# Designing an antibody against an AlpA family phage regulatory protein

The target is an AlpA family phage regulatory protein from Mesorhizobium: MTLIPLDKLPSKGINYSRNYIDKLIKDDRFPKPVFLSPRRRAFIEADIDAWVQARVDQPDLHRPPPQEPKEPKRVDHDEVAA

The starting antibody Fv, numbered sequentially along each chain: VH: EVQLQQSGAELVKPGASVKLSCTASGFKSNWYFDHWVKQRPEQGLEWIGRILQYTGSTKYDPKFQGKATITADTSSNTAYLQLSSLTSEDTAVYYCAREHPILYWGQGTTLTVSS VL: DIVLTQSQKFMSTSVGDRVSVTCKASQNIEDELAWYQQKPGQSPKALIYSATSRRSGVPDRFTGSGSGTDFTLTISNVQSEDLAEYFCQQNEETPYTFGGGTKLEIK

Folding the sequences together gives this model.
Amino acid sequence: MTLIPLDKLPSKGINYSRNYIDKLIKDDRFPKPVFLSPRRRAFIEADIDAWVQARVDQPDLHRPPPQEPKEPKRVDHDEVAA
Amino acid sequence: EVQLQQSGAELVKPGASVKLSCTASGFKSNWYFDHWVKQRPEQGLEWIGRILQYTGSTKYDPKFQGKATITADTSSNTAYLQLSSLTSEDTAVYYCAREHPILYWGQGTTLTVSS
Amino acid sequence: DIVLTQSQKFMSTSVGDRVSVTCKASQNIEDELAWYQQKPGQSPKALIYSATSRRSGVPDRFTGSGSGTDFTLTISNVQSEDLAEYFCQQNEETPYTFGGGTKLEIK
Repeated sequence: MTLIPLDKLPSKGINYSRNYIDKLIKDDRFPKPVFLSPRRRAFIEADIDAWVQARVDQPDLHRPPPQEPKEPKRVDHDEVAA
Repeated sequence: EVQLQQSGAELVKPGASVKLSCTASGFKSNWYFDHWVKQRPEQGLEWIGRILQYTGSTKYDPKFQGKATITADTSSNTAYLQLSSLTSEDTAVYYCAREHPILYWGQGTTLTVSS
Repeated sequence: DIVLTQSQKFMSTSVGDRVSVTCKASQNIEDELAWYQQKPGQSPKALIYSATSRRSGVPDRFTGSGSGTDFTLTISNVQSEDLAEYFCQQNEETPYTFGGGTKLEIK
């Protein structure tokens, strides 16, 4: 069993922010981590590979390019105009 | 080729239980949600719930809590929908659909609950 | 629960026409909206995902537009094989929900 820390996920082609990964984990849309200590987590490589394989197995559908689409954007003009 | 094959039509009596199945083929991984959807002509499409094949984790629409139980056999890439305490309101077509990342639908299973 | 409203239950059109099917969400769902086609006697088939992205193999005459709460599926140059019911579906949050459907009839 090989463990992959969060900062090594880019070697698997996964370039999501920590906050986005946490959202995906909460929604059951990303492998749950194992905790090496209370503040240190890693992922089982087999779980990450299975997750990645599911993406490569869908040739007629693709997710949008990686972008942190769910973070709120600042809307200064609209909020002030009230 | 990717396929979702559902079990055959069922005719059952009120009060009984039934277990419907959906087998996926053409996939190399089990990291997929399998969804169950109920369709009636006047009520349209209703999402029942989903199971993550890889972990067995489920979520349900609260309206189907206690009515529906979704399970999976990961080794056969099969999802199941069990419906309990059947009434005439359970008469419908039931679809399984695999999220990848959009839904690929099975052919549907007709359930008729009749005395 | 997020309610999706398709205000037109039935629409009638002719081959070659342009028709628009609308879907309104009860709250902001960003772009988490898909469109499905269900032909008579068949299971639903995906057309559009993420509000605007066409599934591979879907003809260019199908386009999705909108974000937030107001979404539209536009069918240009309608063909006889487009006779179907069209459903929107949101996957922003569980329980996932569907619109009531719009039946398209071809004269």

Every structure and every effect on binding described here is a computational prediction, not a measurement.

1. What happens with heavy-chain S29F/F33Y/Y104F? In the starting design, S29 in CDR-H1 hydrogen-bonds to the backbone of target A50 and rests against target Q53 and A54. Nearby F33 lies on target D28 and R29, while Y104 in CDR-H3 hydrogen-bonds to target D60. The variant ranks far worse, and the starting sequence remains the working design. No reliable binding pose emerges. Phenylalanine cannot make the side-chain hydrogen bonds of serine or tyrosine and may crowd position 29, but the three mutations cannot be judged separately.

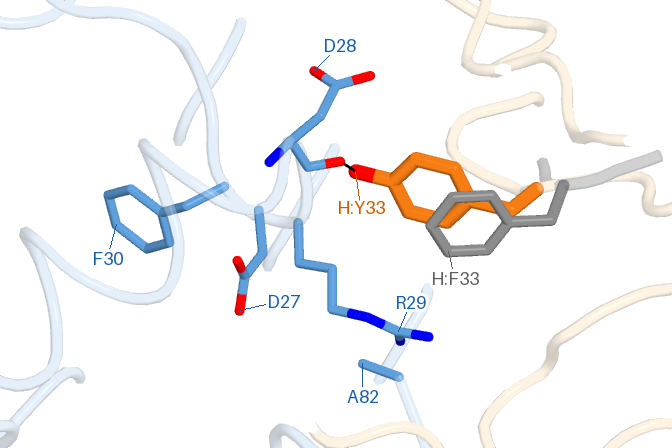
Heavy-chain F33Y near target D27, D28, R29 and F30, with the old side chain in gray, the new one in orange and target residues in blue. These views use one predicted model apiece and draw its polar contacts as dashes; the text counts only contacts that most of the models share.

2. How does heavy-chain L52N fare alongside light-chain D31N/R55K? L52 in CDR-H2 only grazes target D28, light-chain D31 has no stable contact, and light-chain R55 forms a salt bridge with target D60. The combination is computed to be favorable and becomes the working design. The pose shifts, and heavy-chain N52 now hydrogen-bonds to target D28. On the light chain, N31 stays out of contact, K55 hardly reaches target D60, and S56 loses its backbone hydrogen bond to that residue. An amide suits a carboxylate better than leucine does, so L52N plausibly offsets those losses, though it is not tested alone.

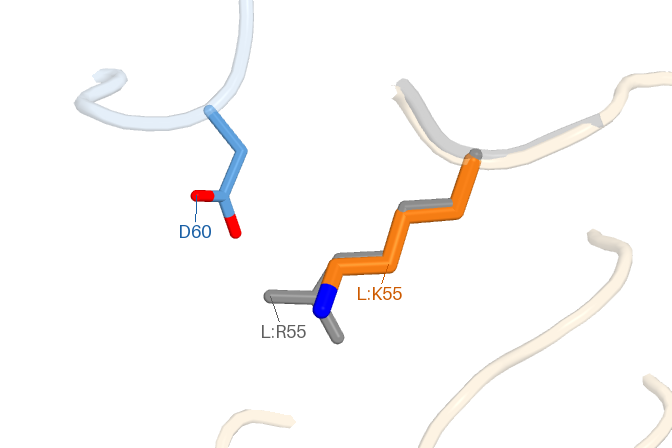
Light-chain R55K beside target D60, with the old binder laid onto the new pose.

3. What does heavy-chain Y54I do on its own? This CDR-H2 tyrosine hydrogen-bonds to target D47 and lies against both D47 and A50 on a target helix. The mutation is expected to reduce affinity sharply and is dropped. The variant has no dependable pose, and here a single change is responsible. Isoleucine is still hydrophobic, but it lacks the flat ring and the hydroxyl, which suggests that this site needs tyrosine's shape, its hydrogen bond or both.

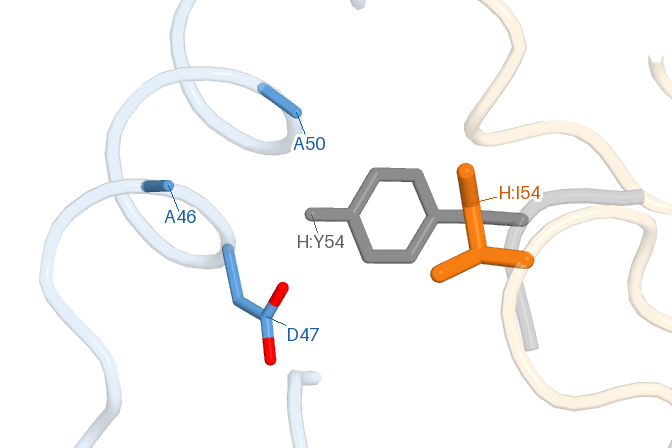
Heavy-chain Y54I with target A46, D47 and A50.

4. What about a charge at the same site, in heavy-chain Y54K/K59Y with light-chain N91Y? Of the three original residues, only Y54 holds a steady contact, at target D47 and A50. This variant ranks far below the working design. Heavy-chain K54 does form a salt bridge with target D47, but the packing on that helix is gone and neither new tyrosine engages. The pose moves, adding CDR-H3 contacts while heavy-chain K28 and S29 lose their hydrogen bonds to the target. Taken with Y54I, this suggests that the ring matters and that a charge pair does not replace it.

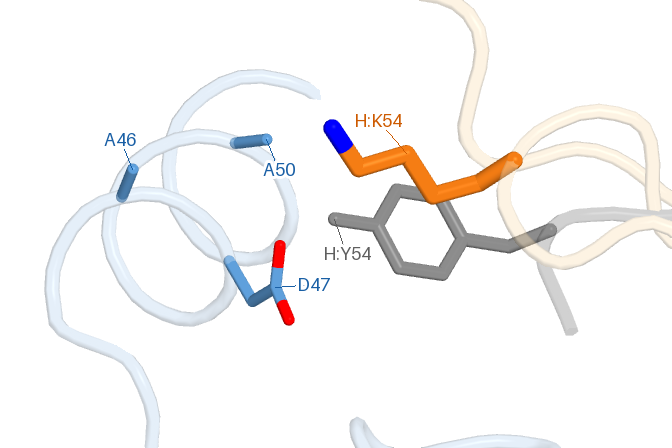
Heavy-chain Y54K with target A46, D47 and A50.

5. Where does heavy-chain W31D with light-chain E30K/Y96D lead? W31 in CDR-H1 nestles against a hydrophobic patch of target F30, P31 and W51. Light-chain Y96 hydrogen-bonds to target R29, and light-chain E30 has no lasting contact at this stage. The result is computed to be strongly unfavorable, so the mutations are discarded. The prediction settles on no clear pose. Putting a small, charged aspartate where a large indole covered nonpolar surface is the likeliest cause, although the light-chain changes may contribute.

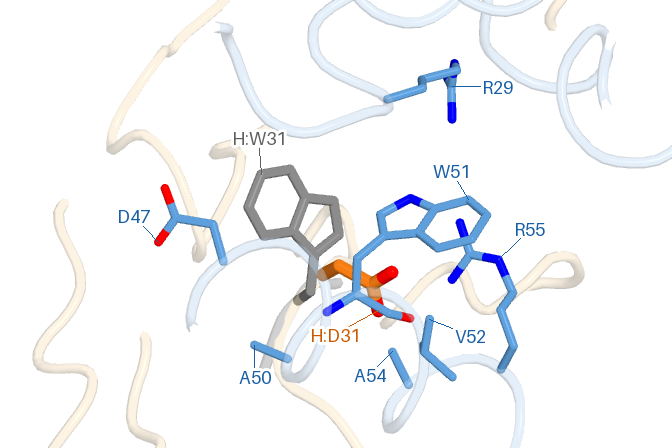
Heavy-chain W31D near target A50, W51, A54 and R55, with the variant laid onto the earlier design's pose.

6. How does the interface respond to heavy-chain F33N/N52T/Y104A? F33 rests on target D28 and R29, N52 hydrogen-bonds to target D28, and Y104 does the same with target D60. Affinity is expected to fall steeply, and the working design stands. Heavy-chain N33 only brushes its neighbors, A104 loses contact, and T52 bonds to the backbone of target D28. In the shifted pose, heavy-chain H100 picks up target R29 as heavy-chain E99 loses its salt bridge to it. Removing two aromatic side chains at once probably gives up more than the rearrangement recovers.

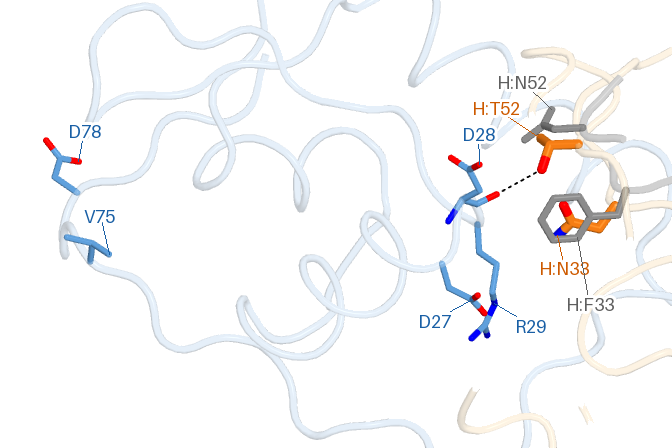
Heavy-chain F33N/N52T beside target D27, D28 and R29.

7. What is the effect of heavy-chain S57I? The serine, in CDR-H2, hydrogen-bonds to target D28. The variant ranks better, and I57 enters the working design. Isoleucine gives up the hydrogen bond but presses against target D28, and the pose adjusts. Heavy-chain T55 now hydrogen-bonds to that aspartate, and both T55 and N52 pack against it as heavy-chain F33 lets go. The loop appears to enclose target D28 more snugly, with a neighbor taking over the polar role. A nonpolar side chain can evidently sit beside a carboxylate that has other partners.

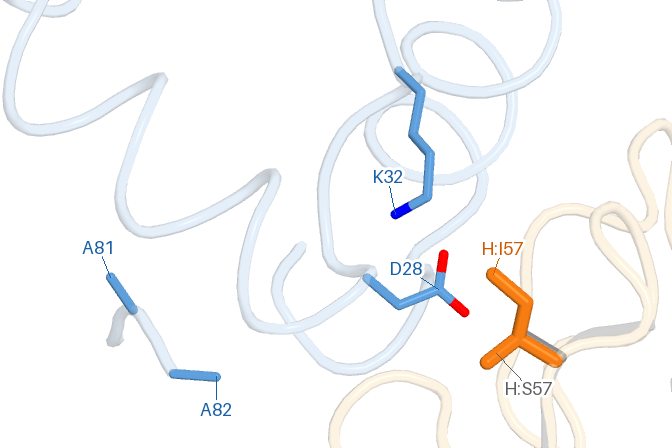
Heavy-chain S57I with target D28 and K32.

8. What comes of heavy-chain W31E/N52H with light-chain Y49E? W31 covers target F30, P31 and W51, and N52 now hydrogen-bonds to both the side chain and backbone of target D28. Y49, a framework residue, touches target L61 and A82. The set is computed to be highly unfavorable and is not kept. No trustworthy pose is found. As with W31D, an acid facing the hydrophobic patch is a likely problem, but this variant also alters two other contacting residues, so the blame cannot be assigned.

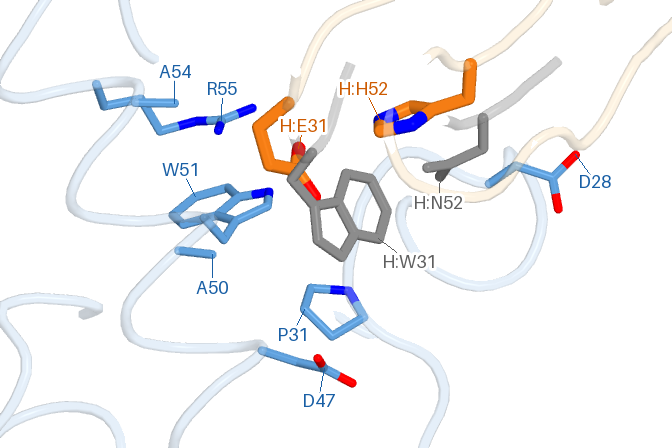
Heavy-chain W31E/N52H among target D28, P31, A50, W51 and A54.

9. How does CDR-H1 take to heavy-chain K28L/S29Y/Y32L? K28 lies along target Q53 and D57. S29 still bonds to the backbone of target A50 beside Q53 and A54, and Y32 leans on target A54. The variant ranks worse and is set aside. The pose shifts, with heavy-chain Y29 spreading over target Q53, A54 and D57 while neither leucine makes steady contact. One reading is that a bulky residue at position 29 keeps its neighbors off the helix, though the leucines may simply be poor substitutes.

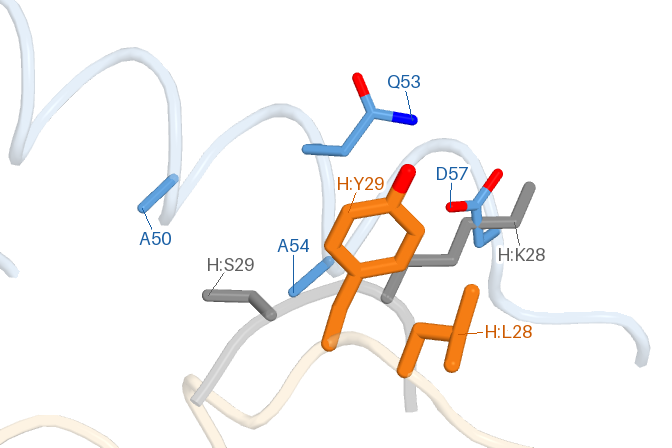
Heavy-chain K28L/S29Y with target A50, Q53, A54 and D57.

10. And what of heavy-chain S29G/Y32H/I102M? S29 and Y32 meet the target helix around A54 as before, and I102 in CDR-H3 only skims target D60. These mutations are expected to enhance affinity, and all three join the working design. Heavy-chain G29 makes little contact, H32 keeps a ring on target A54, and M102 has no steady partner. In the new pose, heavy-chain K28 gains a salt bridge with target D57. Heavy-chain R50 bonds to the backbone of target D27 and escapes the like charge of target R29, although heavy-chain E99 trades its salt bridge with that arginine for contact with target L61. Glycine may let the loop settle more comfortably, which would fit the poor showing of both variants with an aromatic there.

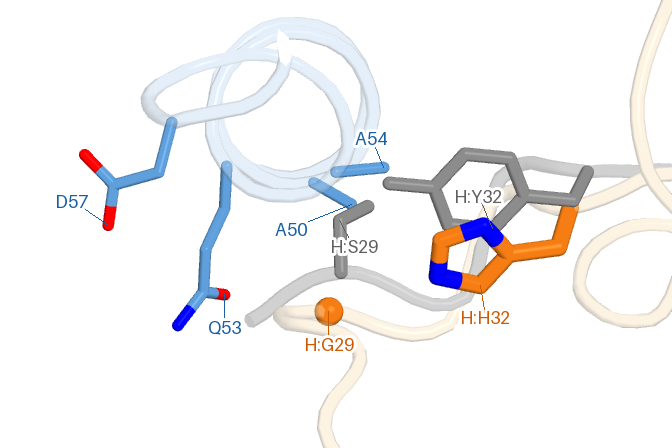
Heavy-chain S29G/Y32H with target A50, Q53, A54 and D57.

11. What follows from heavy-chain R50H with light-chain S53F/S56N? R50 bonds to the backbone of target D27. In CDR-L2, S53 scarcely meets target R63, while S56 hydrogen-bonds to target D60 through both backbone and side chain. The ranking is essentially unchanged, so the working design stays. Heavy-chain H50 loses contact, but light-chain F53 lies against target R63. Light-chain N56 keeps the backbone bond to target D60 and adds contact with target P59. The gains and losses may cancel, or each may be small.

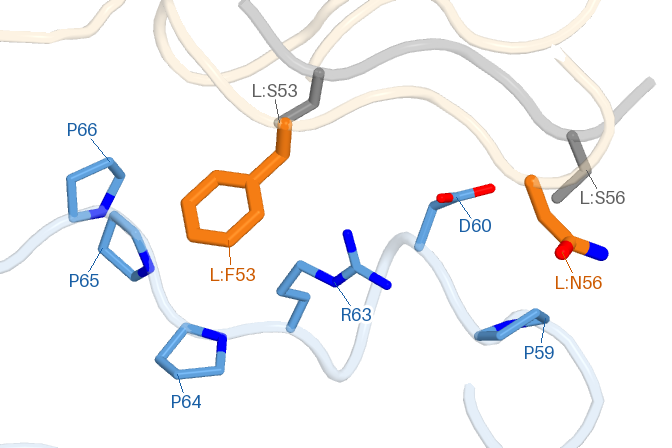
Light-chain S53F/S56N near target P59, D60 and R63.

12. How does heavy-chain N30Y/L103E with light-chain S56L compare? N30 just reaches target A50, L103 in CDR-H3 sits against target L61, and S56 makes its two hydrogen bonds to target D60. The variant ranks much worse and is rejected. Heavy-chain Y30 finds no partner, and E103 still touches target L61 but brings a negative charge close to target D60. Light-chain L56 barely contacts that aspartate, and light-chain Y49 loses its hydrogen bond to it too. Target D60 thus loses polar partners while gaining a repulsive neighbor, a plausible explanation for the drop.

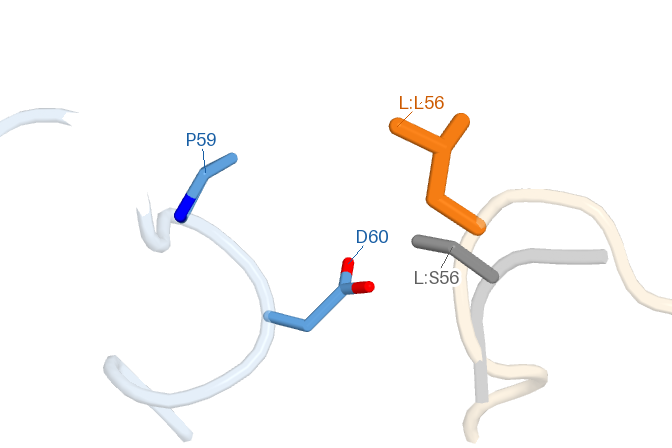
Light-chain S56L with target P59 and D60.

13. What changes with heavy-chain R50M/T55V and light-chain E92Q? R50 bonds to the backbone of target D27, T55 hydrogen-bonds to target D28, and E92 in CDR-L3 forms a salt bridge with target K23. The combination is computed to be unfavorable and goes no further. Heavy-chain M50 and V55 both lose contact, and light-chain Q92 retains only a hydrogen bond to target K23. Heavy-chain N52 also loses its bonds to target D28, although heavy-chain K59 gains a salt bridge there. Since the variant with R50H holds level without the arginine's contact, the disrupted D28 network and the lost charge pair at K23 are the stronger suspects.

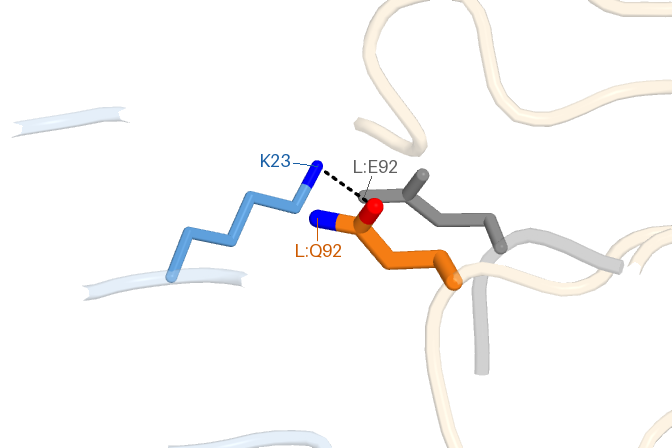
Light-chain E92Q beside target K23.

14. What happens with heavy-chain N52S/E99D and light-chain Y49W? N52 bonds twice to target D28, and E99 in CDR-H3 rests on target L61. Y49 both packs against and hydrogen-bonds to target D60 and R63. A large loss of affinity is expected, leaving the working design in place. Heavy-chain S52 hardly reaches target D28, D99 turns to target Q58, and light-chain W49 keeps the packing without the hydrogen bonds. The salt bridge from heavy-chain K28 to target D57 also disappears. Each swap looks conservative, yet these polar contacts seem to depend on exact reach and geometry.

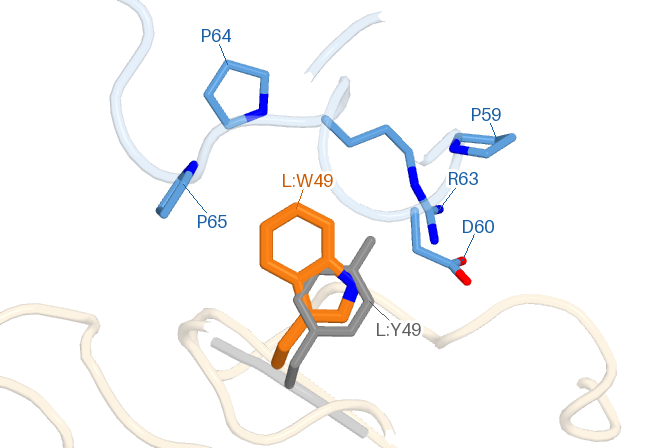
Light-chain Y49W near target P59, D60 and R63.

15. What does light-chain I29V do? This CDR-L1 isoleucine has no steady contact with the target. The mutation is computed to be about neutral and is not adopted. Valine makes no contact either, so trimming one carbon here probably leaves the interface undisturbed.

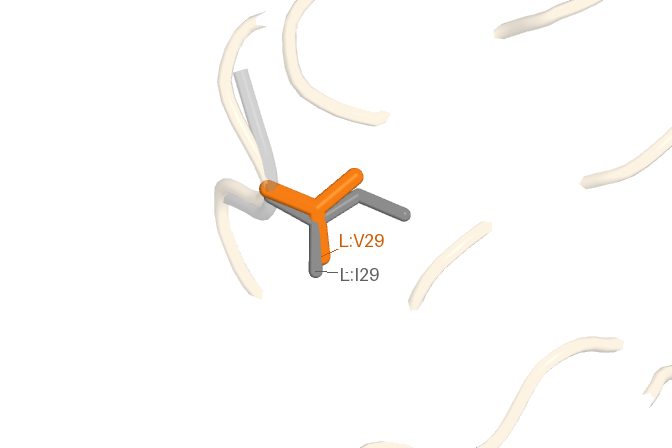
Light-chain I29V, with no target residue close enough to draw.

16. How does light-chain Y96F fare? This CDR-L3 tyrosine hydrogen-bonds to target R29 in the starting design but has no stable contact in the working design. The variant ranks about the same, and the tyrosine stays. Phenylalanine also stays clear of the target, suggesting that the hydroxyl has little to do in this pose.

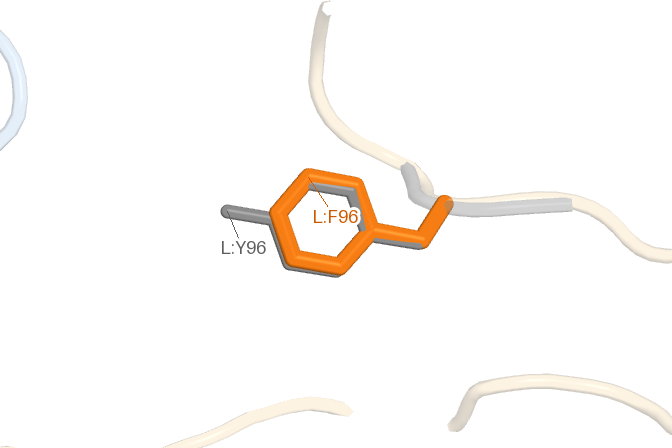
Light-chain Y96F, with the old binder laid onto the new pose and no target residue close enough to draw.

The best design overall is variant 10, which carries heavy-chain S29G/Y32H/L52N/S57I/I102M and light-chain D31N/R55K. It ranks far better than the start and has a confidently predicted interface.

Its sequence is: VH: EVQLQQSGAELVKPGASVKLSCTASGFKGNWHFDHWVKQRPEQGLEWIGRINQYTGITKYDPKFQGKATITADTSSNTAYLQLSSLTSEDTAVYYCAREHPMLYWGQGTTLTVSS VL: DIVLTQSQKFMSTSVGDRVSVTCKASQNIENELAWYQQKPGQSPKALIYSATSRKSGVPDRFTGSGSGTDFTLTISNVQSEDLAEYFCQQNEETPYTFGGGTKLEIK

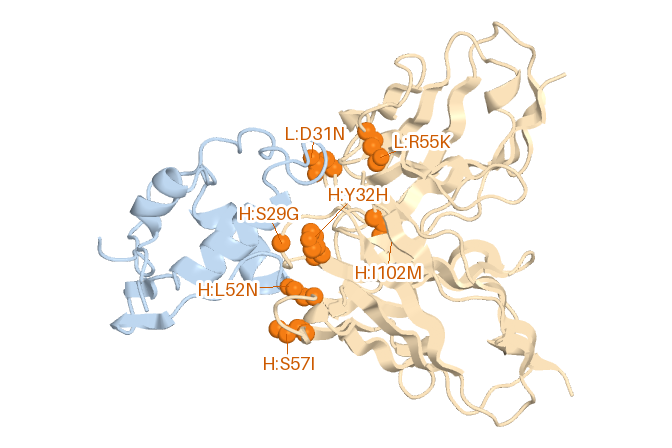
The final complex, with the target in pale blue, the binder in pale orange and side chains that differ from the start as orange spheres.

The predictions favor two aromatic anchors on the heavy chain: W31 on target F30, P31 and W51, and Y54 on target D47 and A50. Around target D28, they favor the hydrogen-bonding heavy-chain N52 and T55, backed by nonpolar I57. Along the neighboring helix, they favor a very small residue at heavy-chain position 29, a ring at 32 against target A54, and a lysine at 28 to pair with target D57. Heavy-chain F33 and H100 cover target R29.

Elsewhere, the preferred design offers target D60 hydrogen bonds from light-chain Y49 and a small polar residue at light-chain 56. It places heavy-chain L103 against target L61, bonds heavy-chain Y104 to target Q58, and meets target K23 with light-chain E30, E32 and E92.

The predictions disfavor acids at heavy-chain 31 or 103, bulk at heavy-chain 29, loss of the ring at heavy-chain 54, and stripping hydrogen-bond partners from target D28 or D60. Among the contacting positions, only heavy-chain 54 and 57 are tested alone, so the other preferences are inferred from contacts and from mutations made together.